The target is a DUF4166 domain-containing protein from Aliamphritea.

Target sequence: MNTDNSQPVFSHIFAEQWPQLPAVMHKHYLNRPYSNDHTRVTGTINVWCARPLKLIAGLLWRLKGIPPHSETHVPITVDFYSSAHNNHFRFERTFRFKNRPQYRFVSAMEPIKDNLMIERMSGHIGWLLRYSWENRKVKLKHHGYAVCLGKLRIPLPVTWLIGKGYAEEWALDENRFAMCMHISHPWWGKLYQYEGEFMISQLPDTAGIKGSVNL

Starting nanobody, numbered sequentially along the chain: QVQLVESGGGSVQPGGSLRLSCVVSGYISSILAVGWFRQVPGKGLEWVSGIITSLGLTYYADSVKGRFTISQDNAKNTVYLQMNSLKPEDTAMYYCAANRYGSMAASDFEYWGKGTQVTVSS

Modelled complex:
């Protein structure tokens, strides 16, 4: 197992594609494992939530899921915190809705194998997703769901019930990128979407970070 | 516009060293990555090494890791490729290239130098 902690976690996720990413994506994914690295991006998004999801808002709230609210031009802050003790990181999204308390959506992200990551909210259900660099976009593709029990990650074949997520991100310039994300149900269509633009507002200290120990 | 001028090529015996230089001029504030490519006669271009100038992140092809070192001197707008432990397989025309995206993908490189010949033979 490669234990070089001077490389970003995502350099192993993107593997041979990592050098091909544009500068802003290197900045966005710069956090090292076993570190106190902190990356912040800020921006504005348009959020849309289908009416069926609003009807089950209480359940979504119990699962501490995506905010069941539609609004345009929402200021958002996204923080990626590394951990000094492992290769996981905390992913905190702060939505500043107009005339509502701000909503803080917190998840943990863990590498599993190759380009597979798992994003887990406060419950035991995690979203399995694969990262790739395709057609000048970072793409986050659905790879199912899993139940997280301690260190166990047990596949849970419920995509037909919950729907499947997708996200993509692309560079706008050296410090800005755009993204879109949606959740689509096989019977009900699109249930949730947000899209917008972000700017890198804080980076880790780059002095010890290496781009190519293996690549 | 943006111009790249390579220098430092030459002939050397196996195991020797050379340092290539790439001087970047013109609208240099827009350049986010500089890379070195090489071409052996009868073969296509091979990416060798690159640097993201704003972050100082360096990248190397597997064939040159541990032997080549890329560096930059921002005061002189120059990127260097230090080539140590040279092998006959390193014989090629070496090109400096630059882009505005900060990417090491060959298709993203917009500006190219004319190249400098490196020959490694006994």
């Amino acid at each position: 197992m490669n234990t070089d902690n001077s490389q970003p976690v995502f350099s192993h996720i993107f593997a041979e594609q990592w050098p091909q990413l544009p500068a802003v994506m290197h900045k966005h994914y710069l956090n090292r494992p076993y570190s106190n690295d902190h990356t912040r991006v800020t921006g504005t998004i348009n959020v849309w939530c289908a009416r069926p999801l609003k009807l089950i808002a209480g359940l979504l709230w119990r699962l501490k899921g995506i905010p069941p609210h539609s609004e345009t031009h929402v200021p958002i802050t996204v923080d990626f915190y590394s951990s000094a003790h492992n290769n996981h990181f905390r992913f905190e999204r702060t939505f500043r809705f107009k005339n509502r308390p701000q909503y803080r959506f917190v998840s943990a992200m863990e590498p599993i194998k190759d380009n597979l990551m798992i994003e887990r909210m406060s419950g035991h259900i995690g979203w399995l997703l694969r990262y790739s660099w395709e057609n000048r976009k970072v793409k986050l593709k659905h790879h199912g769901y899993a139940v997280c029990l301690g260190k166990l990650r047990i596949p849970l074949p419920v995509t037909w019930l919950i729907g499947k997520g997708y996200a993509e991100e692309w560079a706008l310039d050296e410090n800005r990128f755009a993204m879109c994300m949606h959740i689509s149900h096989p019977w009900w269509g699109k249930l949730y979407q947000y899209e917008g633009e972000f700017m890198i507002s804080q980076l880790p200290d780059t002095a010890g970070i290496k781009g190519s120990v293996n690549l | 516009q943006v111009q790249l001028v390579e220098s430092g090529g030459g002939s050397v015996q196996p195991g020797g060293s050379l340092r290539l230089s790439c001087v970047v001029s013109g609208y240099i504030s827009s350049i986010l990555a500089v890379g070195w490519f090489r071409q052996v006669p009868g073969k296509g271009l091979e990416w060798v090494s690159g640097i993201i100038t704003s972050l100082g992140l360096t990248y190397y092809a597997d064939s040159v890791k541990g032997r080549f070192t890329i560096s930059q001197d921002n005061a002189k707008n120059t990127v260097y490729l230090q080539m140590n432990s040279l092998k006959p397989e390193d014989t090629a025309m070496y090109y400096c290239a630059a882009n505005r995206y900060g990417s090491m993908a060959a298709s993203d490189f917009e500006y190219w130098g004319k190249g400098t010949q490196v020959t490694v033979s006994s």

Every structure and binding outcome here is computed, and none has been measured.

What happens when the nanobody takes phenylalanine in place of both Ser54 and Leu57 in CDR2, and glutamate in place of Asp108 in CDR3? The variant is predicted to boost binding and becomes the incumbent. Ser54 only grazed the target, whereas Phe54 rests against target Lys27 and Leu203. Phe57 keeps leucine's contacts with the target's Ile209–Gly211 loop and adds His26 and Leu30, while Glu108 preserves the salt bridge to target Arg136. The broad rings plausibly cover more surface, though no single mutation can take the credit.

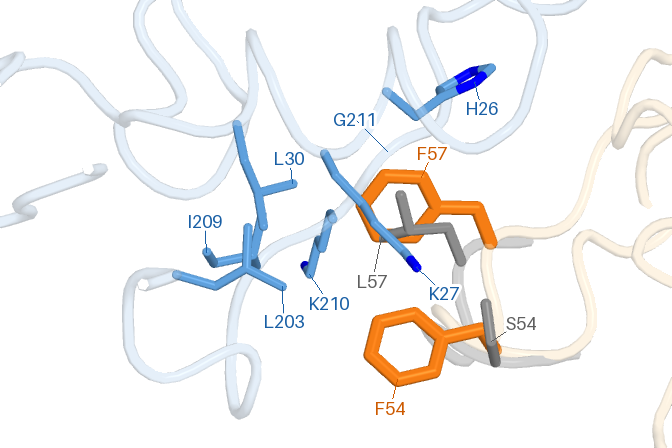
Phenylalanine in place of Ser54 and Leu57 near target Lys27, Leu30 and Ile209, with old side chains gray, new ones orange and target residues blue. Dashes in these pictures mark polar contacts in a single prediction; the description keeps to bonds found in a majority of the models.

How does the incumbent fare with isoleucine in place of Leu32 in CDR1, plus tryptophan in place of Tyr101 and alanine in place of Met104 in CDR3? Binding is predicted to be greatly diminished, and no reliable complex emerges. Leu32 touched target Ala23 and Glu174, Tyr101 lay against Pro22 and Arg136, and Met104 covered Pro19. Tryptophan may crowd its site, or alanine may leave the proline exposed.

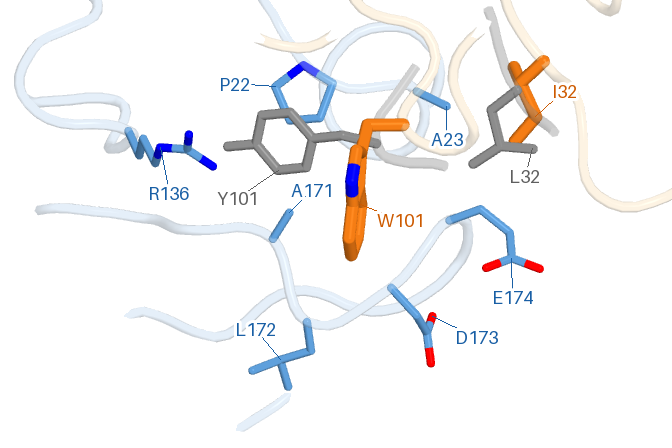
Tryptophan in place of Tyr101 and isoleucine in place of Leu32, near target Pro22, Ala23 and Glu174.

What about tyrosine in place of Ser103 in CDR3? This is predicted to be strongly deleterious, leaving the nanobody's placement uncertain. Serine donated a hydrogen bond to the backbone of target Gln20. Tyrosine also has a hydroxyl, but at the far end of a ring that probably cannot fit so near the target's main chain.

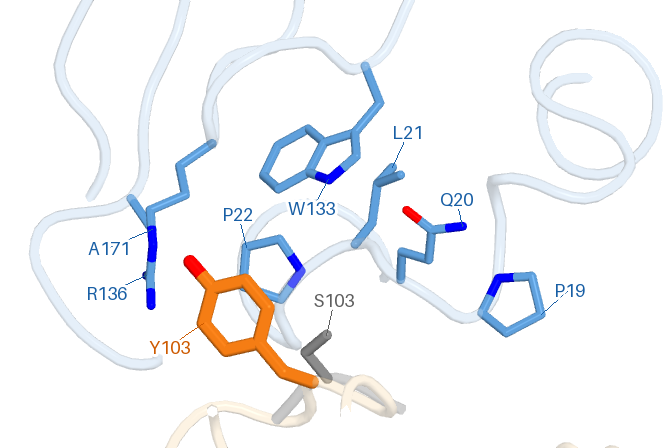
Tyrosine in place of Ser103, near target Pro19, Gln20 and Leu21.

What follows from phenylalanine in place of Tyr59 in CDR2, valine in place of Ser103 and lysine in place of Glu108? The combination is computed to be highly unfavorable, with no dependable binding mode. It removes the hydroxyl of Tyr59, a residue that hydrogen-bonded to target Trp18, His26 and the Gly211 backbone. It also removes serine's hydroxyl and puts a positive charge where glutamate paired with target Arg136. Any of these could be responsible.

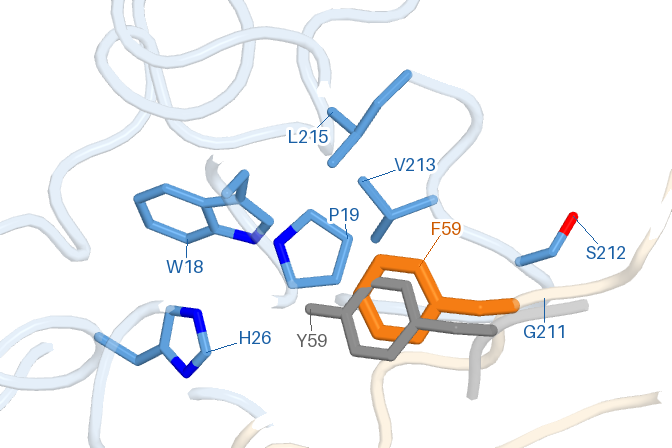
Phenylalanine in place of Tyr59, near target Trp18, His26 and Gly211.

Suppose the variant has valine in place of Leu32, tryptophan in place of Tyr59 and tyrosine in place of Ser103: what then? It is predicted to impair binding severely, and its position is unresolved. Valine shortens the reach toward target Ala23 and Glu174, and tryptophan cannot reproduce tyrosine's hydrogen-bond geometry. Since Tyr103 was already very costly alone, little can be inferred about either.

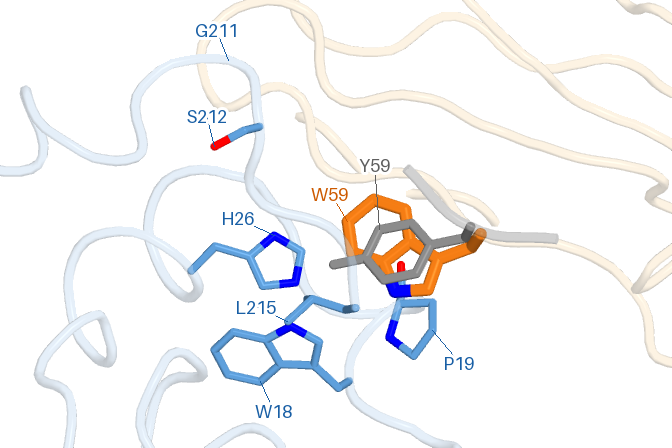
Tryptophan in place of Tyr59, near target Trp18, Pro19 and His26.

How do methionine in place of Phe57, leucine in place of Met104 and aspartate in place of Glu108 compare with the incumbent? Together they are predicted to diminish binding. The nanobody shifts, and Met57 retains only target Ile209 from the ring's broad patch. Leu104 still meets target Pro19 and Asp108 still pairs with Arg136, so suspicion falls on position 57.

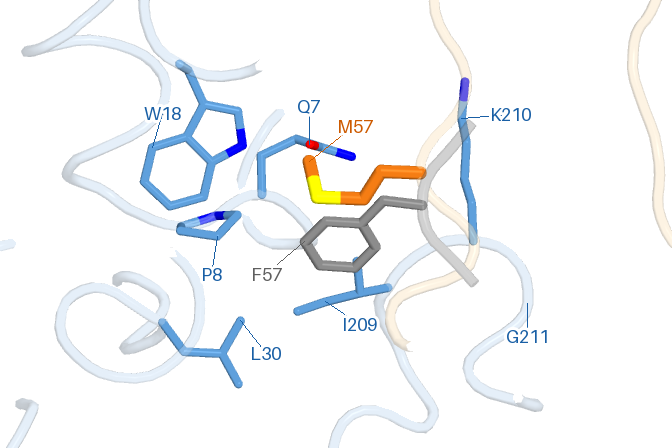
Methionine in place of Phe57, near target Leu30 and Ile209–Gly211.

What does threonine in place of Ile28 in CDR1 do alongside leucine in place of Met104? The pair is predicted to be beneficial, and both mutations pass into the new incumbent. Neither residue at 28 touches the target consistently, and Leu104 keeps methionine's packing and backbone hydrogen bond with target Pro19. Nearby, the nanobody's Ser103 gains packing against target Gln20 and Phe54 trades Leu203 for Ala23, while Phe57 and Tyr59 lose interactions with His26. These mixed changes offer no clear explanation.

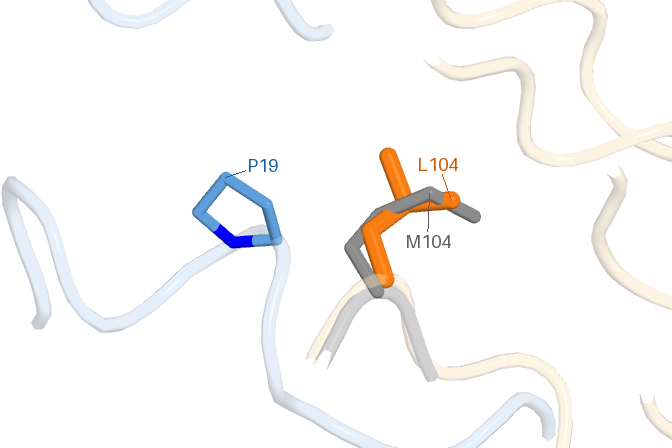
Leucine in place of Met104, beside target Pro19.

What is the effect of arginine in place of Phe57, with lysine in place of Gly102 and aspartate in place of Leu104 in CDR3? Predicted binding is sharply impaired, and no convincing complex forms. Charges replace the nonpolar groups on target Leu30, Ile209 and Pro19, where burying them would probably be costly. Lysine may also lack room where glycine skimmed target Leu21–Ala23 and His26.

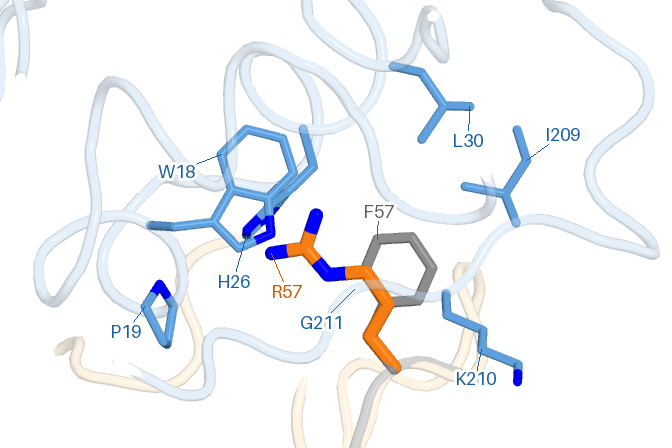
Arginine in place of Phe57, with the variant laid onto the earlier pose near target Leu30 and Ile209–Gly211.

And if two amides go in, asparagine in place of Phe57 and glutamine in place of Glu108? The result is computed to be very unfavorable. The nanobody binds in a different arrangement, with Asn57 merely brushing target Glu16, and Gln108 leaving Arg136 to touch Ala23 and hydrogen-bond to Glu174. Losing both the ring and the salt bridge may leave too little to hold the original orientation.

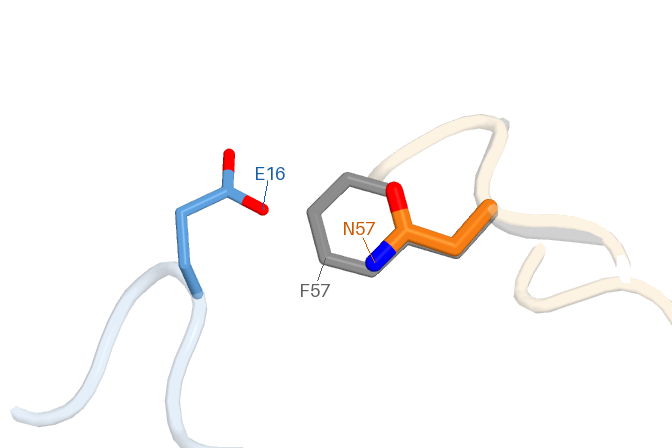
Asparagine in place of Phe57, with the old binder laid onto the new pose near target Glu16.

What comes of tryptophan in place of Ile52 in CDR2, with glutamine in place of both Tyr59 and Tyr101? These mutations are predicted to be severely deleterious, and the model cannot place the nanobody with confidence. Ile52 sat against target His26, where tryptophan may be too large. Glutamine can hydrogen-bond, but lacks the flat faces that the tyrosines offered target Pro19 and Pro22.

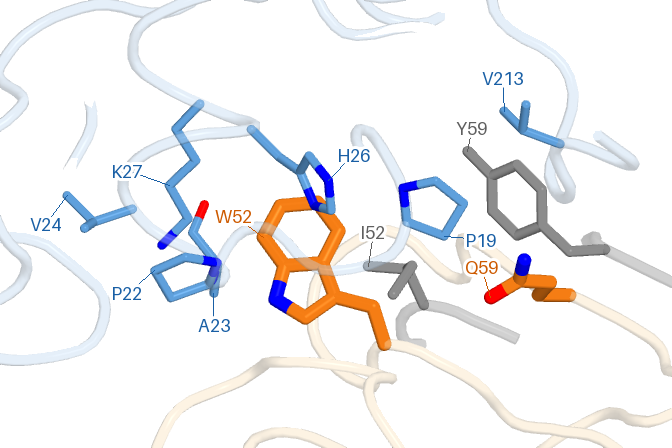
Glutamine in place of Tyr59 and tryptophan in place of Ile52, near target Pro19, His26 and Lys27.

How does leucine in place of Ile52 fare? It is predicted to improve binding, and this variant takes over as the incumbent. Leucine packs against target His26 as isoleucine did, while the nanobody's Leu55 loses its contact with that histidine. Moving the side chain's branch outward may give a better fit, but the contacts do not show why.

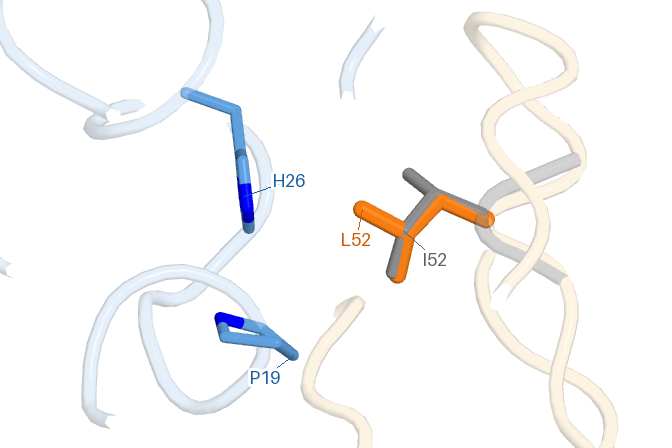
Leucine in place of Ile52, near target Pro19 and His26.

What if serine goes in place of Thr58 in CDR2, histidine in place of Ser103 and arginine in place of Leu104? The variant is predicted to diminish binding greatly and has no trustworthy orientation. Thr58 hardly reached target Asn214, so the CDR3 mutations seem likelier causes. Histidine brings bulk to serine's spot on target Gln20, and arginine brings charge to the nonpolar contact with Pro19.

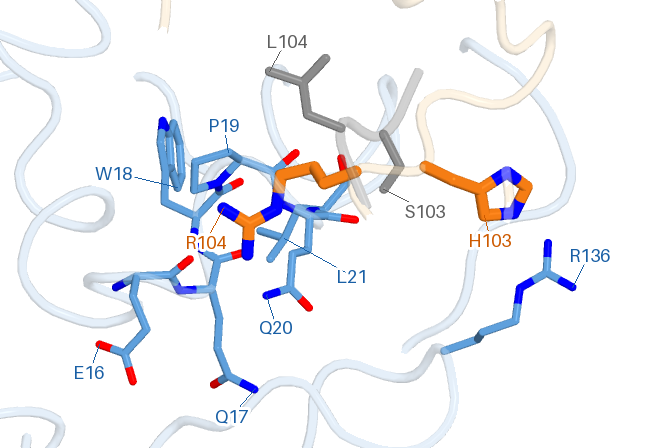
Histidine in place of Ser103 and arginine in place of Leu104, with the variant laid onto the earlier pose near target Pro19 and Gln20.

What do isoleucine in place of Phe57 and proline in place of Tyr101 bring? They are computed to be strongly unfavorable. Ile57 touches only target Ile209. Pro101 keeps the backbone hydrogen bond with target Ala23 but loses tyrosine's packing on Pro22 and Arg136, suggesting that this bond cannot compensate for the two missing aromatic rings.

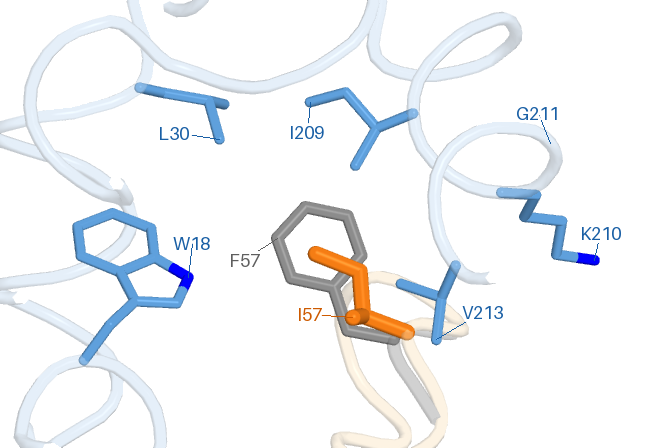
Isoleucine in place of Phe57, near target Leu30 and Ile209–Gly211.

Where does lysine in place of Tyr59 lead, together with leucine in place of Ala105 in CDR3? Binding is predicted to be heavily impaired, with no settled complex. Tyr59 hydrogen-bonded to target Trp18 and packed against it and Pro19, a role that flexible, charged lysine is unlikely to fill. Leucine may also overfill alanine's space beside target Gln20.

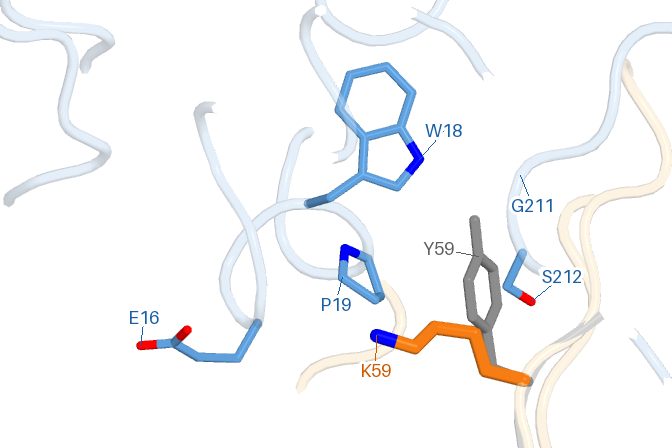
Lysine in place of Tyr59, with the variant laid onto the earlier pose near target Trp18 and Pro19.

What difference does one hydroxyl make, with tyrosine in place of Phe57? The mutation is predicted to be deleterious. The ring gives up target Leu30 and Ile209–Gly211 and touches Pro8 instead, while the nanobody's Leu55 regains target His26. The original patch apparently accommodates a polar ring tip poorly.

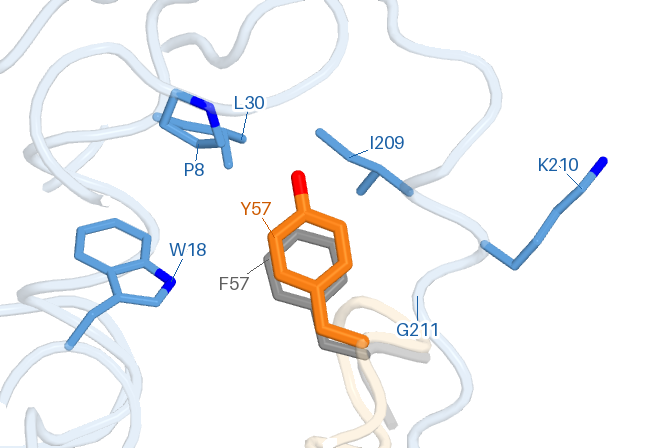
Tyrosine in place of Phe57, near target Pro8, Leu30 and Ile209.

How does methionine in place of Phe57 do on its own? It is predicted to diminish binding. Methionine keeps target Ile209 but loses Leu30, Lys210 and Gly211. Being nonpolar seems insufficient here, probably because a slender chain covers less than a ring.

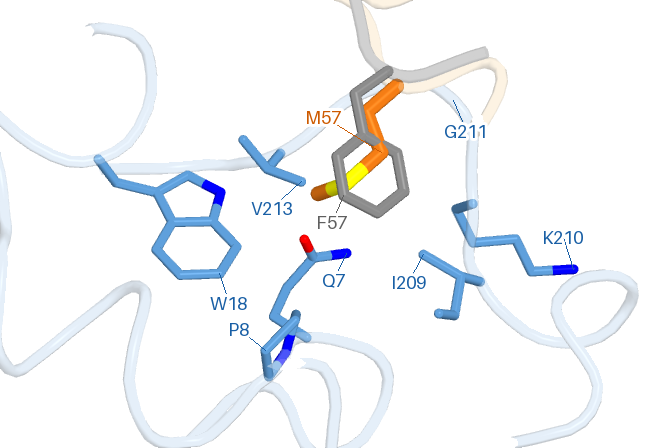
Methionine in place of Phe57, near target Pro8 and Ile209–Gly211.

The best design overall carries Thr28, Leu52, Phe54, Phe57, Leu104 and Glu108. It has a confidently modelled interface and is predicted to bind far better than the starting nanobody.

Final sequence: QVQLVESGGGSVQPGGSLRLSCVVSGYTSSILAVGWFRQVPGKGLEWVSGILTFLGFTYYADSVKGRFTISQDNAKNTVYLQMNSLKPEDTAMYYCAANRYGSLAASEFEYWGKGTQVTVSS

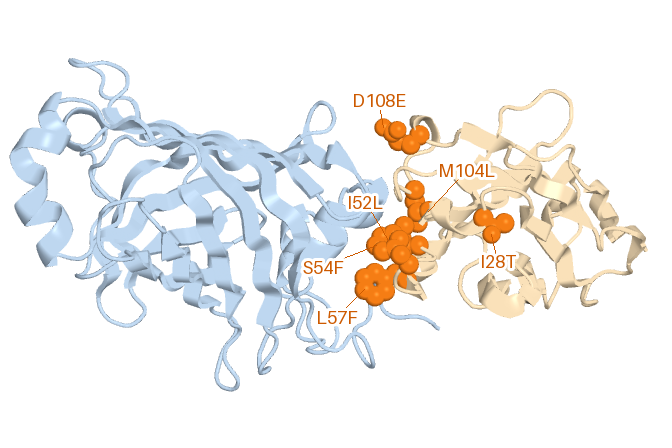
The whole final complex, with the target pale blue, the binder pale orange and side chains that differ from the start as orange spheres.

The predictions favor a nanobody whose CDR2 offers nonpolar surface: leucine at 52 against target His26, and phenylalanine at 57 across target Leu30 and Ile209–Gly211. Single mutations support both choices, as they do the small serine at 103 that bonds to the backbone of target Gln20.

Other preferences rest on combined mutations and are less certain. These are phenylalanine at 54 against target Ala23, His26 and Lys27, tyrosine at 59 for Trp18 and Pro19, tyrosine at 101 for Pro22 and Arg136, a nonpolar side chain at 104 over Pro19, and an acid at 108 for Arg136. The predictions argue against bulk at 103 and against tyrosine or methionine at 57. More tentatively, they also discourage replacing either interface tyrosine, putting charges on the nonpolar contacts, or giving up the salt bridge.